# Redesigning a Minibinder Against a Bacterial B12-Binding Domain-Containing Protein

The target is a B12-binding domain-containing protein from Bacteria, and the binder is a 79-residue minibinder.

Target sequence: MTTAPVRVLLSKSFIDSHDRAIKTVATALRDASMEVVLIDYETPEDVVVAALDEDVDVVGLSFMSGGQVDVTATVLDALRTRGAGDVPVVVGGTIRPFDVPALEKAGVAAVFRGGEKLSAMAETFDRLGRRRREEVARHGTR

Starting binder sequence: SNRREILDRLKKMYNDFVEIENDEELSEEEKRRKKKTAVRKMIRFLRDAIKDADPEDRRYLRRLLKYLKLQFRDILENR

The two are predicted to dock like this:
């Protein structure tokens, strides 16, 4: 085993006061030997700036009150504009079945609606992060 | 700073939204109506704060307002 840990940014809206769910996910990822940066966003740009500043491999967005499709699309578009469109975005939390097709069409790499084991979520984050690193290494910087 | 006070006030106003959501005596239609009112109060508060802000804070608060509206678009549009 030879590579640096996958680095994950997890974020939720500043207005959503419940942080136990996102902290539980963060703990599970850290237990799986990933590094986790945890922030609250005031605007979607906060997520993008943090992802670039921390050189993350994966971004996770946790939703409770709203913005599932609109905020995610904004983050994806901004990552692409900044040359970081290769960073996979995962969404979770309170996700209505109605929103899933739009999220997938926007390019979300995974959607967690509940019922998933924490270990399966961690495996998904790790796989996505390692795959991104392998693609970057093979094709150079982009 | 004034920014921190605005954010803290928005969080407190959001508590009304949470209480409405958890109220077992309200119908789904009543919850939607009351949640919409709660969000509109937050928007009105933020618009008033924008009027009083200096130029740099105003730019930030307008972005905050834009994305708060996106976050609550479904409730504002009766979806």
């Amino acid at each position: 085993m030879t590579t640096a840990p996958v680095r994950v940014l997890l974020s939720k809206s500043f207005i959503d006061s419940h942080d136990r769910a996102i902290k539980t996910v963060a703990t599970a990822l850290r237990d799986a030997s990933m590094e986790v940066v945890l922030i609250d966003y005031e605007t979607p740009e906060d997520v993008v700036v943090a992802a670039l500043d921390e050189d993350v491999d994966v971004v996770g967005l946790s939703f409770m009150s709203g913005g599932q499709v609109d905020v995610t699309a904004t983050v994806l578009d901004a990552l692409r504009t900044r040359g970081a469109g290769d960073v996979p975005v995962v969404v979770g939390g309170t996700i209505r079945p109605f929103d899933v097709p739009a999220l997938e069409k926007a390019g979300v790499a995974a959607v967690f609606r509940g019922g998933e084991k924490l270990s399966a979520m961690a495996e998904t984050f790790d796989r996505l992060g390692r795959r991104r690193r392998e693609e970057v290494a093979r094709h150079g910087t982009r | 700073s004034n920014r921190r006070e605005i954010l803290d006030r928005l969080k407190k106003m959001y508590n009304d939204f949470v209480e409405i959501e958890n109220d077992e005596e309200l119908s789904e239609e009543e919850k939607r109506r009351k949640k919409k009112t709660a969000v509109r109060k937050m928007i009105r508060f933020l618009r008033d704060a924008i009027k009083d802000a200096d130029p740099e804070d105003r730019r930030y608060l307008r972005r905050l307002l834009k994305y708060l509206k996106l976050q609550f678009r479904d409730i504002l549009e009766n979806r």

The structures and the binding outcomes below are all computed; no affinity has been measured in the laboratory.

1. The first step combined three substitutions: K to L at position 11 on helix 1, and L to N at position 64 and Y to F at position 67 on helix 3. In the starting design, K11 lay against the target's F14, L64 against F14 and E42, and Y67 against T43, P44 and T74. With all three in the sequence, affinity was predicted to be lower, so the starting design remained the running best. L11 now met I15 instead of F14, and N64 made only slight contact with E42, while F67 spread over S13, F14, Y41, E42, T43 and P44. A likely reason is that polar N64 was a poor replacement for a greasy side chain beside F14, though the three changes were not separated.

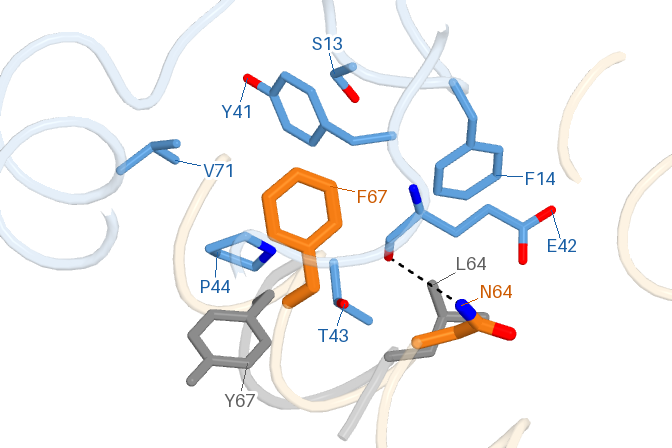
Y to F at position 67 and L to N at position 64 of the binder, with old side chains in gray, new ones in orange, and target residues including F14, E42, T43 and P44 in blue. The close-ups each come from a single predicted structure, whose polar contacts are dashed; the discussion ignores those that don't recur across predictions.

2. The next step made L to E at position 7 on helix 1 and R to H at position 73 on helix 3. L7 had rested on the target's F14 and E42, and R73 had formed a salt bridge with D70. Together these substitutions rendered the binder much less sticky toward the target, by prediction, and the running best was unchanged. E7 still touched F14 but placed a negative charge near the negative E42, and H73 kept a hydrogen bond to D70. Repulsion between E7 and E42 probably contributed.

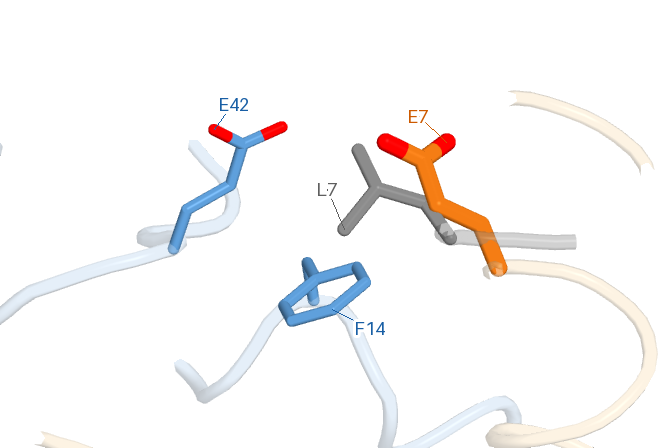
L to E at position 7 of the binder, near the target's F14 and E42.

3. This step took the starting design and made L to K at position 7, L to I at position 64 and Y to F at position 67. L7 and L64 had both touched the target's F14 and E42, and Y67 had touched T43, P44 and T74. With the three engineered in, the target was predicted to find the binder a tighter partner, and this design became the running best. K7 kept its contact with F14 and gained a salt bridge with E42, I64 held the same two neighbors as L64, and F67 reached F14, Y41, E42, T43 and P44. The opposite charges of K7 and E42 offer one plausible reason, but F67 changed its contacts too, and the step cannot divide the credit.

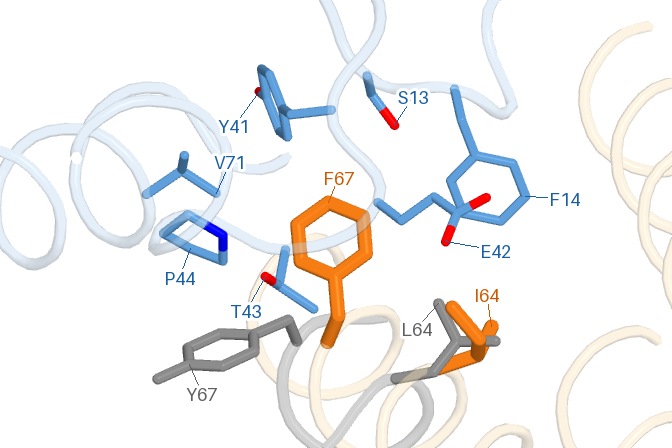
Y to F at position 67 and L to I at position 64 of the binder, facing target residues including F14, Y41, E42, T43 and P44.

4. Three substitutions followed: K to L at position 11, L to R at position 70 and R to K at position 73, the last two on helix 3. K11 touched the target's F14 and I15, L70 sat against P44, D70, V71 and T74, and R73 held a salt bridge with D70. With these made, the binder was predicted to grip the target more loosely than the running best did, and they were dropped. L11 kept only I15, R70 kept only a hydrogen bond to T74, and K73 had no steady contact. Trading the greasy L70 for a charged side chain likely cost apolar contact with P44 and V71.

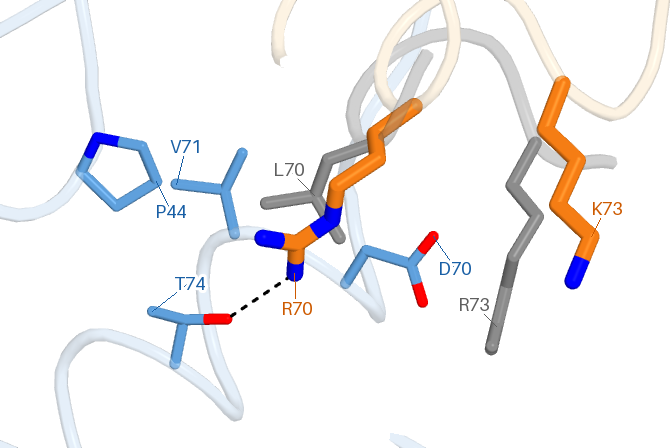
L to R at position 70 and R to K at position 73 of the binder, near the target's P44, D70, V71 and T74.

5. Here the substitutions were K to V at position 11, D to Q at position 74 on helix 3, and R to W at position 79 in the loop at the end of the chain. K11 touched the target's F14 and I15, D74 paired with R96 in a salt bridge although the like-charged D70 was close, and R79 had no steady contact. Once these were in the sequence, affinity was predicted to be lower, and the running best stood. V11 kept I15 but lost F14, Q74 only grazed D70 and R96, and W79 still found no partner. Q74 carries no charge to pair with R96, which may explain part of the loss.

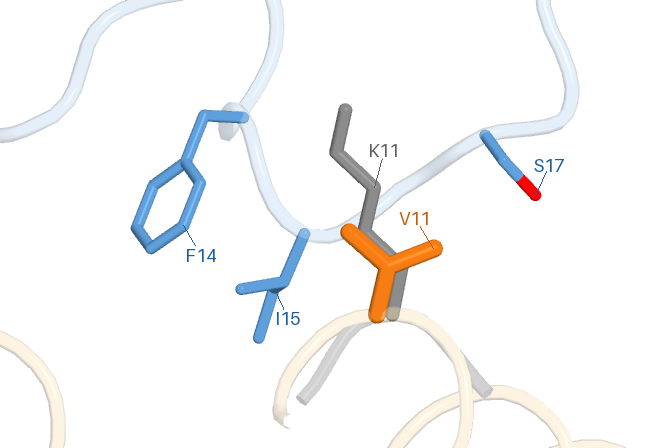
K to V at position 11 of the binder, near the target's F14, I15 and S17.

6. This step paired K to R at position 11 with Q to H at position 71 on helix 3. K11 lay against the target's F14 and I15. Q71 made hydrogen bonds to the side chain of S13 and the backbone of S65, rested on G66, and shared a backbone-to-backbone hydrogen bond with G67. The pair rendered the binder stickier toward the target, as modelled, and the new design became the running best. R11 kept both neighbors and added a hydrogen bond to the backbone of F14. H71 gave up S13 but bonded to the backbones of S65 and G66, touched G67 as well, and kept the backbone bond. These added polar contacts are a reasonable explanation, shared between the two positions. R79, itself unchanged, also gained a salt bridge with D70.

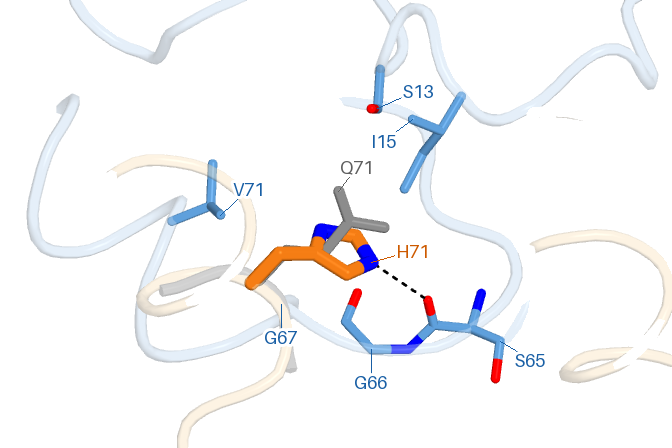
Q to H at position 71 of the binder, near the target's S13, S65, G66 and G67.

7. Next came N to T at position 15 on helix 1, with L to Y at position 70 and R to Y at position 73. N15 only brushed the target's S17 and H18, L70 covered D70, V71 and T74, and R73 held its salt bridge with D70. If all three were engineered in, the target was predicted to find the binder a much looser partner, so none was kept. T15 still brushed S17, Y70 retained only D70, and Y73 hardly reached D70. The loss of R73's positive charge beside D70 is a likely contributor.

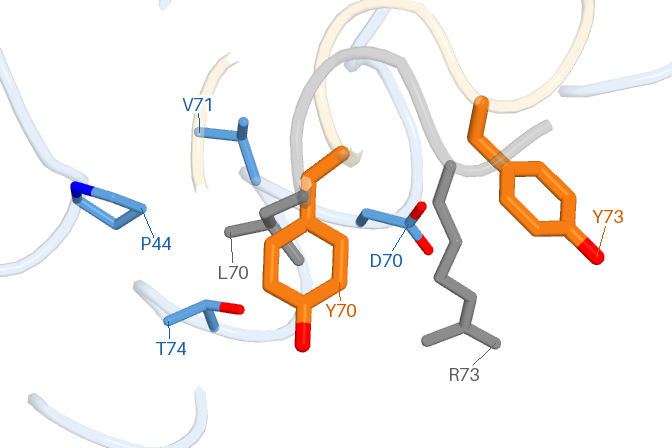
L to Y at position 70 and R to Y at position 73 of the binder, near the target's P44, D70, V71 and T74.

8. This step made R to L at position 11 and R to H at position 73. R11 touched the target's F14 and I15 and bonded to the backbone of F14, while R73 formed a salt bridge with D70. With both made, the binder was predicted to grip the target more loosely than the running best did, and that design stayed in place. L11 touched only I15, and H73 kept a hydrogen bond and contact with D70. Leucine's side chain cannot hydrogen bond, so losing the link to F14 probably mattered, though H73 may share the blame.

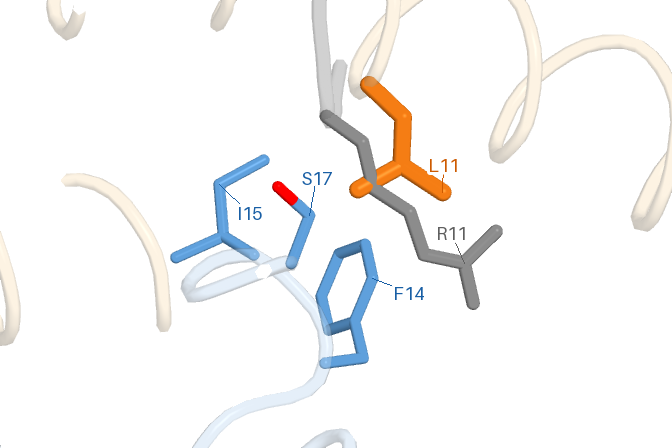
R to L at position 11 of the binder, near the target's F14, I15 and S17.

9. Two of this step's substitutions, V to A at position 39 and R to E at position 47, lay on helix 2 where the old residues had no steady contact with the target. The third, Y to H at position 60 on helix 3, replaced a side chain that touched E42 and hydrogen bonded to it. Once all three were in the sequence, affinity was predicted to be higher, and this became the running best. A39 and E47 still touched nothing on the target, and H60 kept the hydrogen bond while losing the broader contact. Elsewhere, K7 now rested on E42, Y14 on M64 and V18 on H18. These shifts are small, and the contacts do not show which substitution helped.

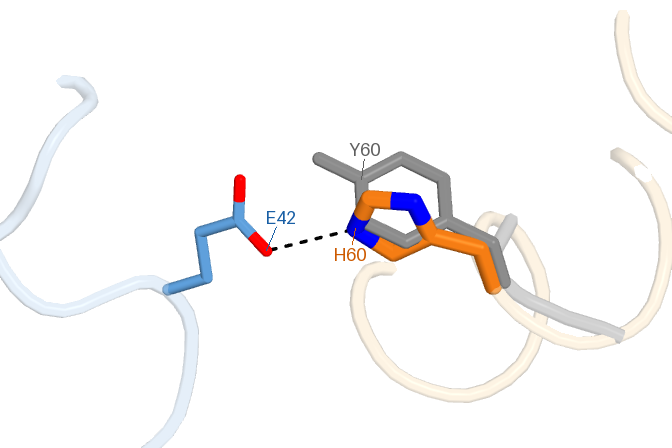
Y to H at position 60 of the binder, near the target's E42.

10. Three helix 3 positions changed together: I to T at position 64, F to D at position 67 and H to S at position 71. I64 lay on the target's F14, F67 covered S13, F14, Y41, E42, T43 and P44, and H71 bonded to the backbones of S65 and G66. The set rendered the binder far less sticky toward the target, by prediction, and was set aside. The model gave no dependable placement for the complex, so there were no new contacts to read. One likely cause is D67, which put a negative charge where an aromatic ring had met F14, Y41 and the negative E42.

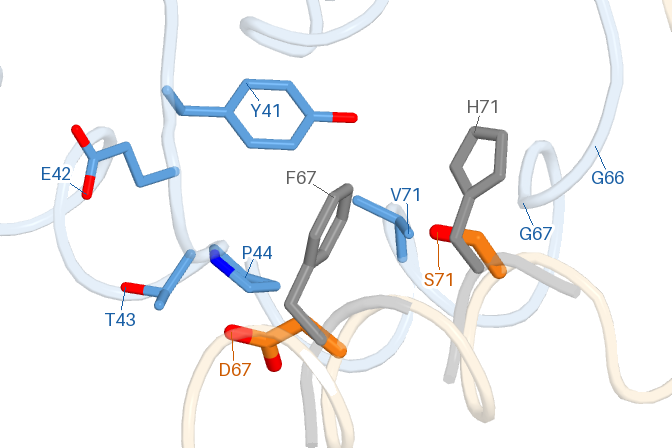
F to D at position 67 and H to S at position 71 of the binder, near target residues including Y41, E42, P44, G66 and G67.

11. The substitutions were E to F at position 21 on helix 1, R to N at position 63 on helix 3, and H to V at position 71. E21 touched and hydrogen bonded to the target's S65, R63 merely brushed T43, and H71 bonded to the backbones of S65 and G66. With these engineered in, the target was predicted to find the binder a much looser partner, and the running best held. F21 moved to T94, N63 still brushed T43, and V71 kept G66 and the backbone bond with G67. Neither F21 nor V71 has a side chain able to replace the lost hydrogen bonds, a probable factor in the drop.

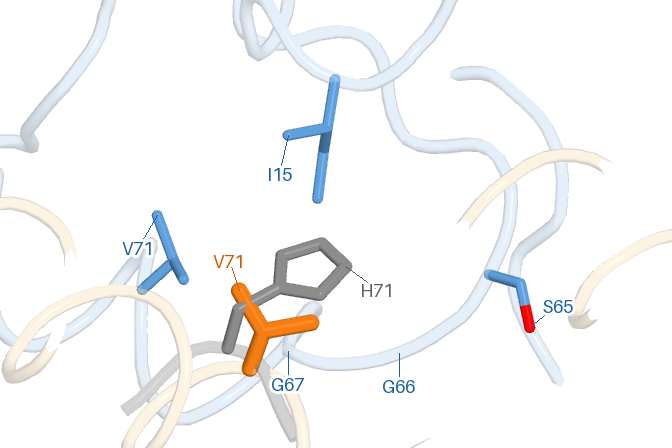
H to V at position 71 of the binder, near the target's S65, G66 and G67.

12. This step made F to W at position 67 and L to V at position 68, neighbors on helix 3. F67 touched the target's S13, F14, Y41, E42, T43 and P44, and L68 touched I15. With both made, the binder was predicted to grip the target far more loosely than the running best did, and neither was retained. W67 gained V71 and a hydrogen bond to the backbone of E42 but lost S13 and F14, while V68 had no steady contact. Tryptophan's larger ring system may have fitted this site less well, but the smaller V68 could also be responsible.

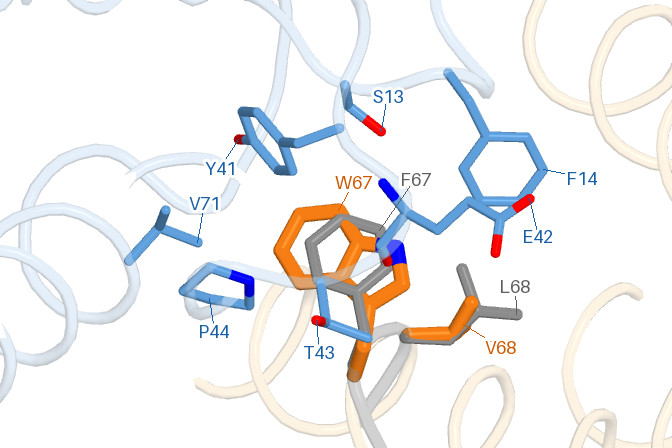
F to W at position 67 and L to V at position 68 of the binder, near target residues including F14, Y41, E42, P44 and V71.

13. Three more helix 3 substitutions followed: H to I at position 60, R to K at position 63 and D to I at position 74. H60 hydrogen bonded to the target's E42, R63 brushed T43, and D74 formed a salt bridge with R96 despite the like-charged D99 nearby. Once these were in the sequence, affinity was predicted to be lower, and the running best was kept. I60 barely met E42, K63 behaved like R63, and I74 made only marginal contact with D70. Isoleucine can supply neither the hydrogen bond nor the salt bridge, which plausibly accounts for the decline.

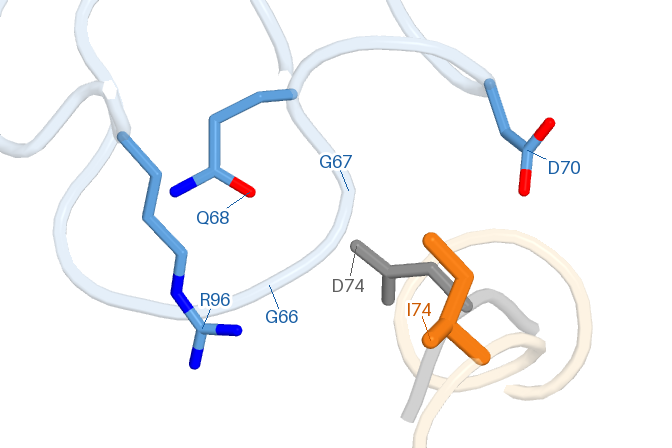
D to I at position 74 of the binder, near the target's Q68, D70 and R96.

14. This step combined E to L at position 21, M to L at position 42 on helix 2, and H to N at position 60. E21 touched and hydrogen bonded to the target's S65, M42 lightly touched I15, and H60 hydrogen bonded to E42. The three rendered the binder less sticky toward the target, as computed, and were not carried forward. L21 touched T94 instead of S65, L42 lost its slight contact, and N60 kept the bond to E42. The lost polar link to S65 is the clearest candidate, since leucine cannot restore it.

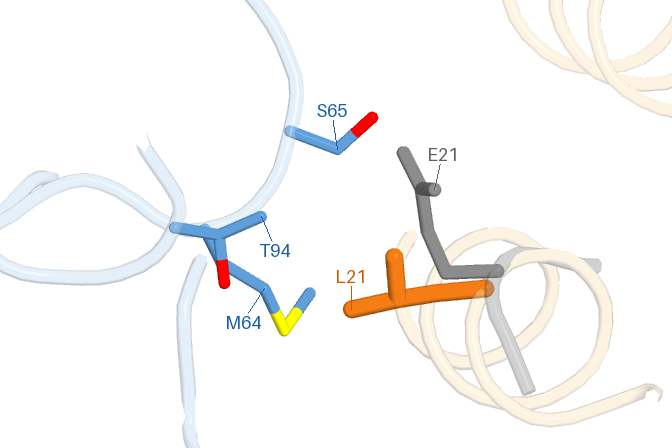
E to L at position 21 of the binder, near the target's M64, S65 and T94.

15. The substitutions here were R to L at position 11, L to K at position 70 and R to H at position 79. R11 bonded to the backbone of the target's F14, L70 rested on D70, V71 and T74, and R79 formed a salt bridge with D70. With all three engineered in, the target was predicted to find the binder a much looser partner, leaving the running best as it was. No trustworthy arrangement of the complex emerged, so the contacts cannot explain the result.

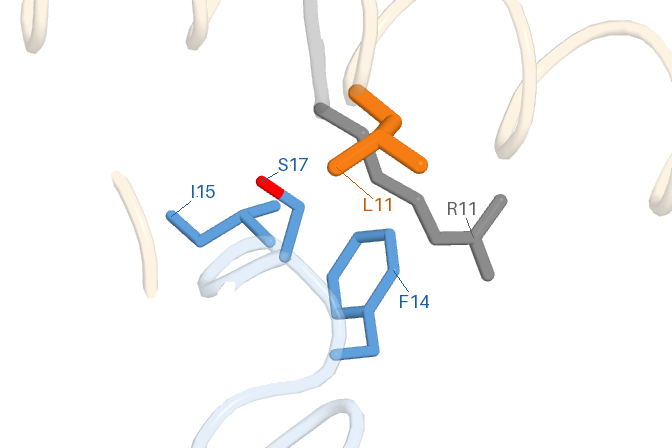
R to L at position 11 of the binder, shown with the target's F14, I15 and S17.

16. This step made F to K at position 17 on helix 1, L to Q at position 70 and R to M at position 79. F17 lay against the target's S65, L70 covered D70, V71 and T74, and R79 held its salt bridge with D70. With these made, the binder was predicted to grip the target far more loosely than the running best did, and they were discarded. K17 hydrogen bonded to S65, Q70 bonded to T74 and the backbone of D70 but lost V71, and M79 had no steady contact. Uncharged M79 could not keep the salt bridge, a likely part of the loss.

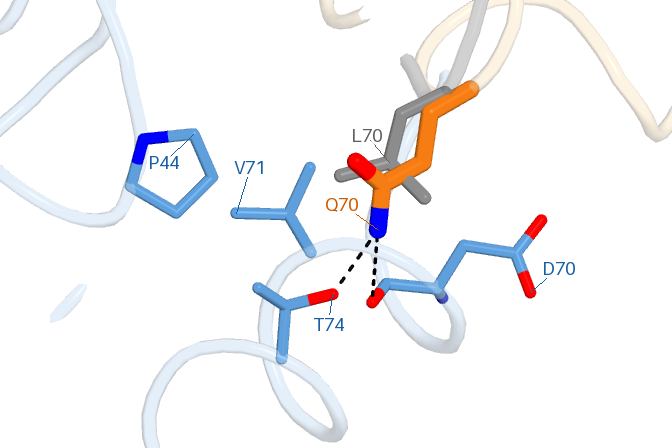
L to Q at position 70 of the binder, near the target's P44, D70, V71 and T74.

The overall best was the design from step 9, predicted to bind far more tightly than the starting design.

Final binder sequence: SNRREIKDRLRKMYNDFVEIENDEELSEEEKRRKKKTAARKMIRFLEDAIKDADPEDRRHLRRILKFLKLHFRDILENR

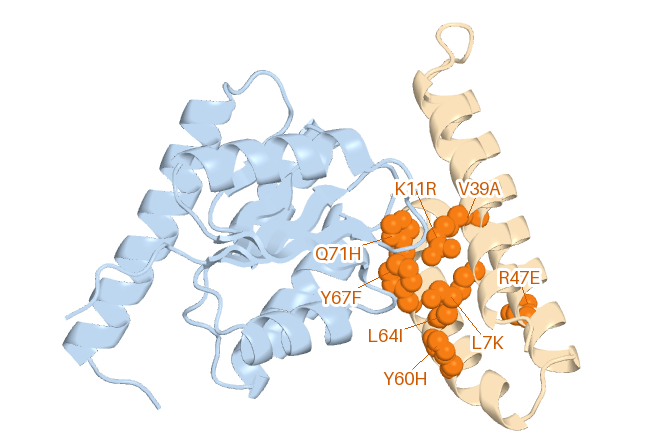
The whole final complex, with the target in pale blue, the binder in pale orange, and the side chains that differ from the start (K7, R11, A39, E47, H60, I64, F67 and H71) as orange spheres.

## What this target wants from a binder

The predictions favor a greasy and aromatic center on helix 3. F67 suits the patch formed by the target's F14, Y41, E42, T43 and P44, with I64 beside it on F14; polar replacements at either position appeared only in weaker designs. Position 70 favors leucine against V71 and T74: arginine, tyrosine, lysine and glutamine all came in losing sets.

Around that center, charge should complement the target. Positive K7 suits E42, whereas glutamate there invites repulsion. R73 and R79 suit D70, and D74 suits R96. At position 11, arginine is favored for its reach to the backbone of F14, and leucine or valine is best avoided.

Hydrogen bonding matters beside S65 and G66, where H71 and E21 are favored over greasy side chains. At position 60, histidine bonds to E42, but asparagine kept that bond in a weaker design, so the bond alone does not ensure a gain.

Most of these substitutions were tried in company, so each preference is a modelled tendency, not a proven effect of one residue.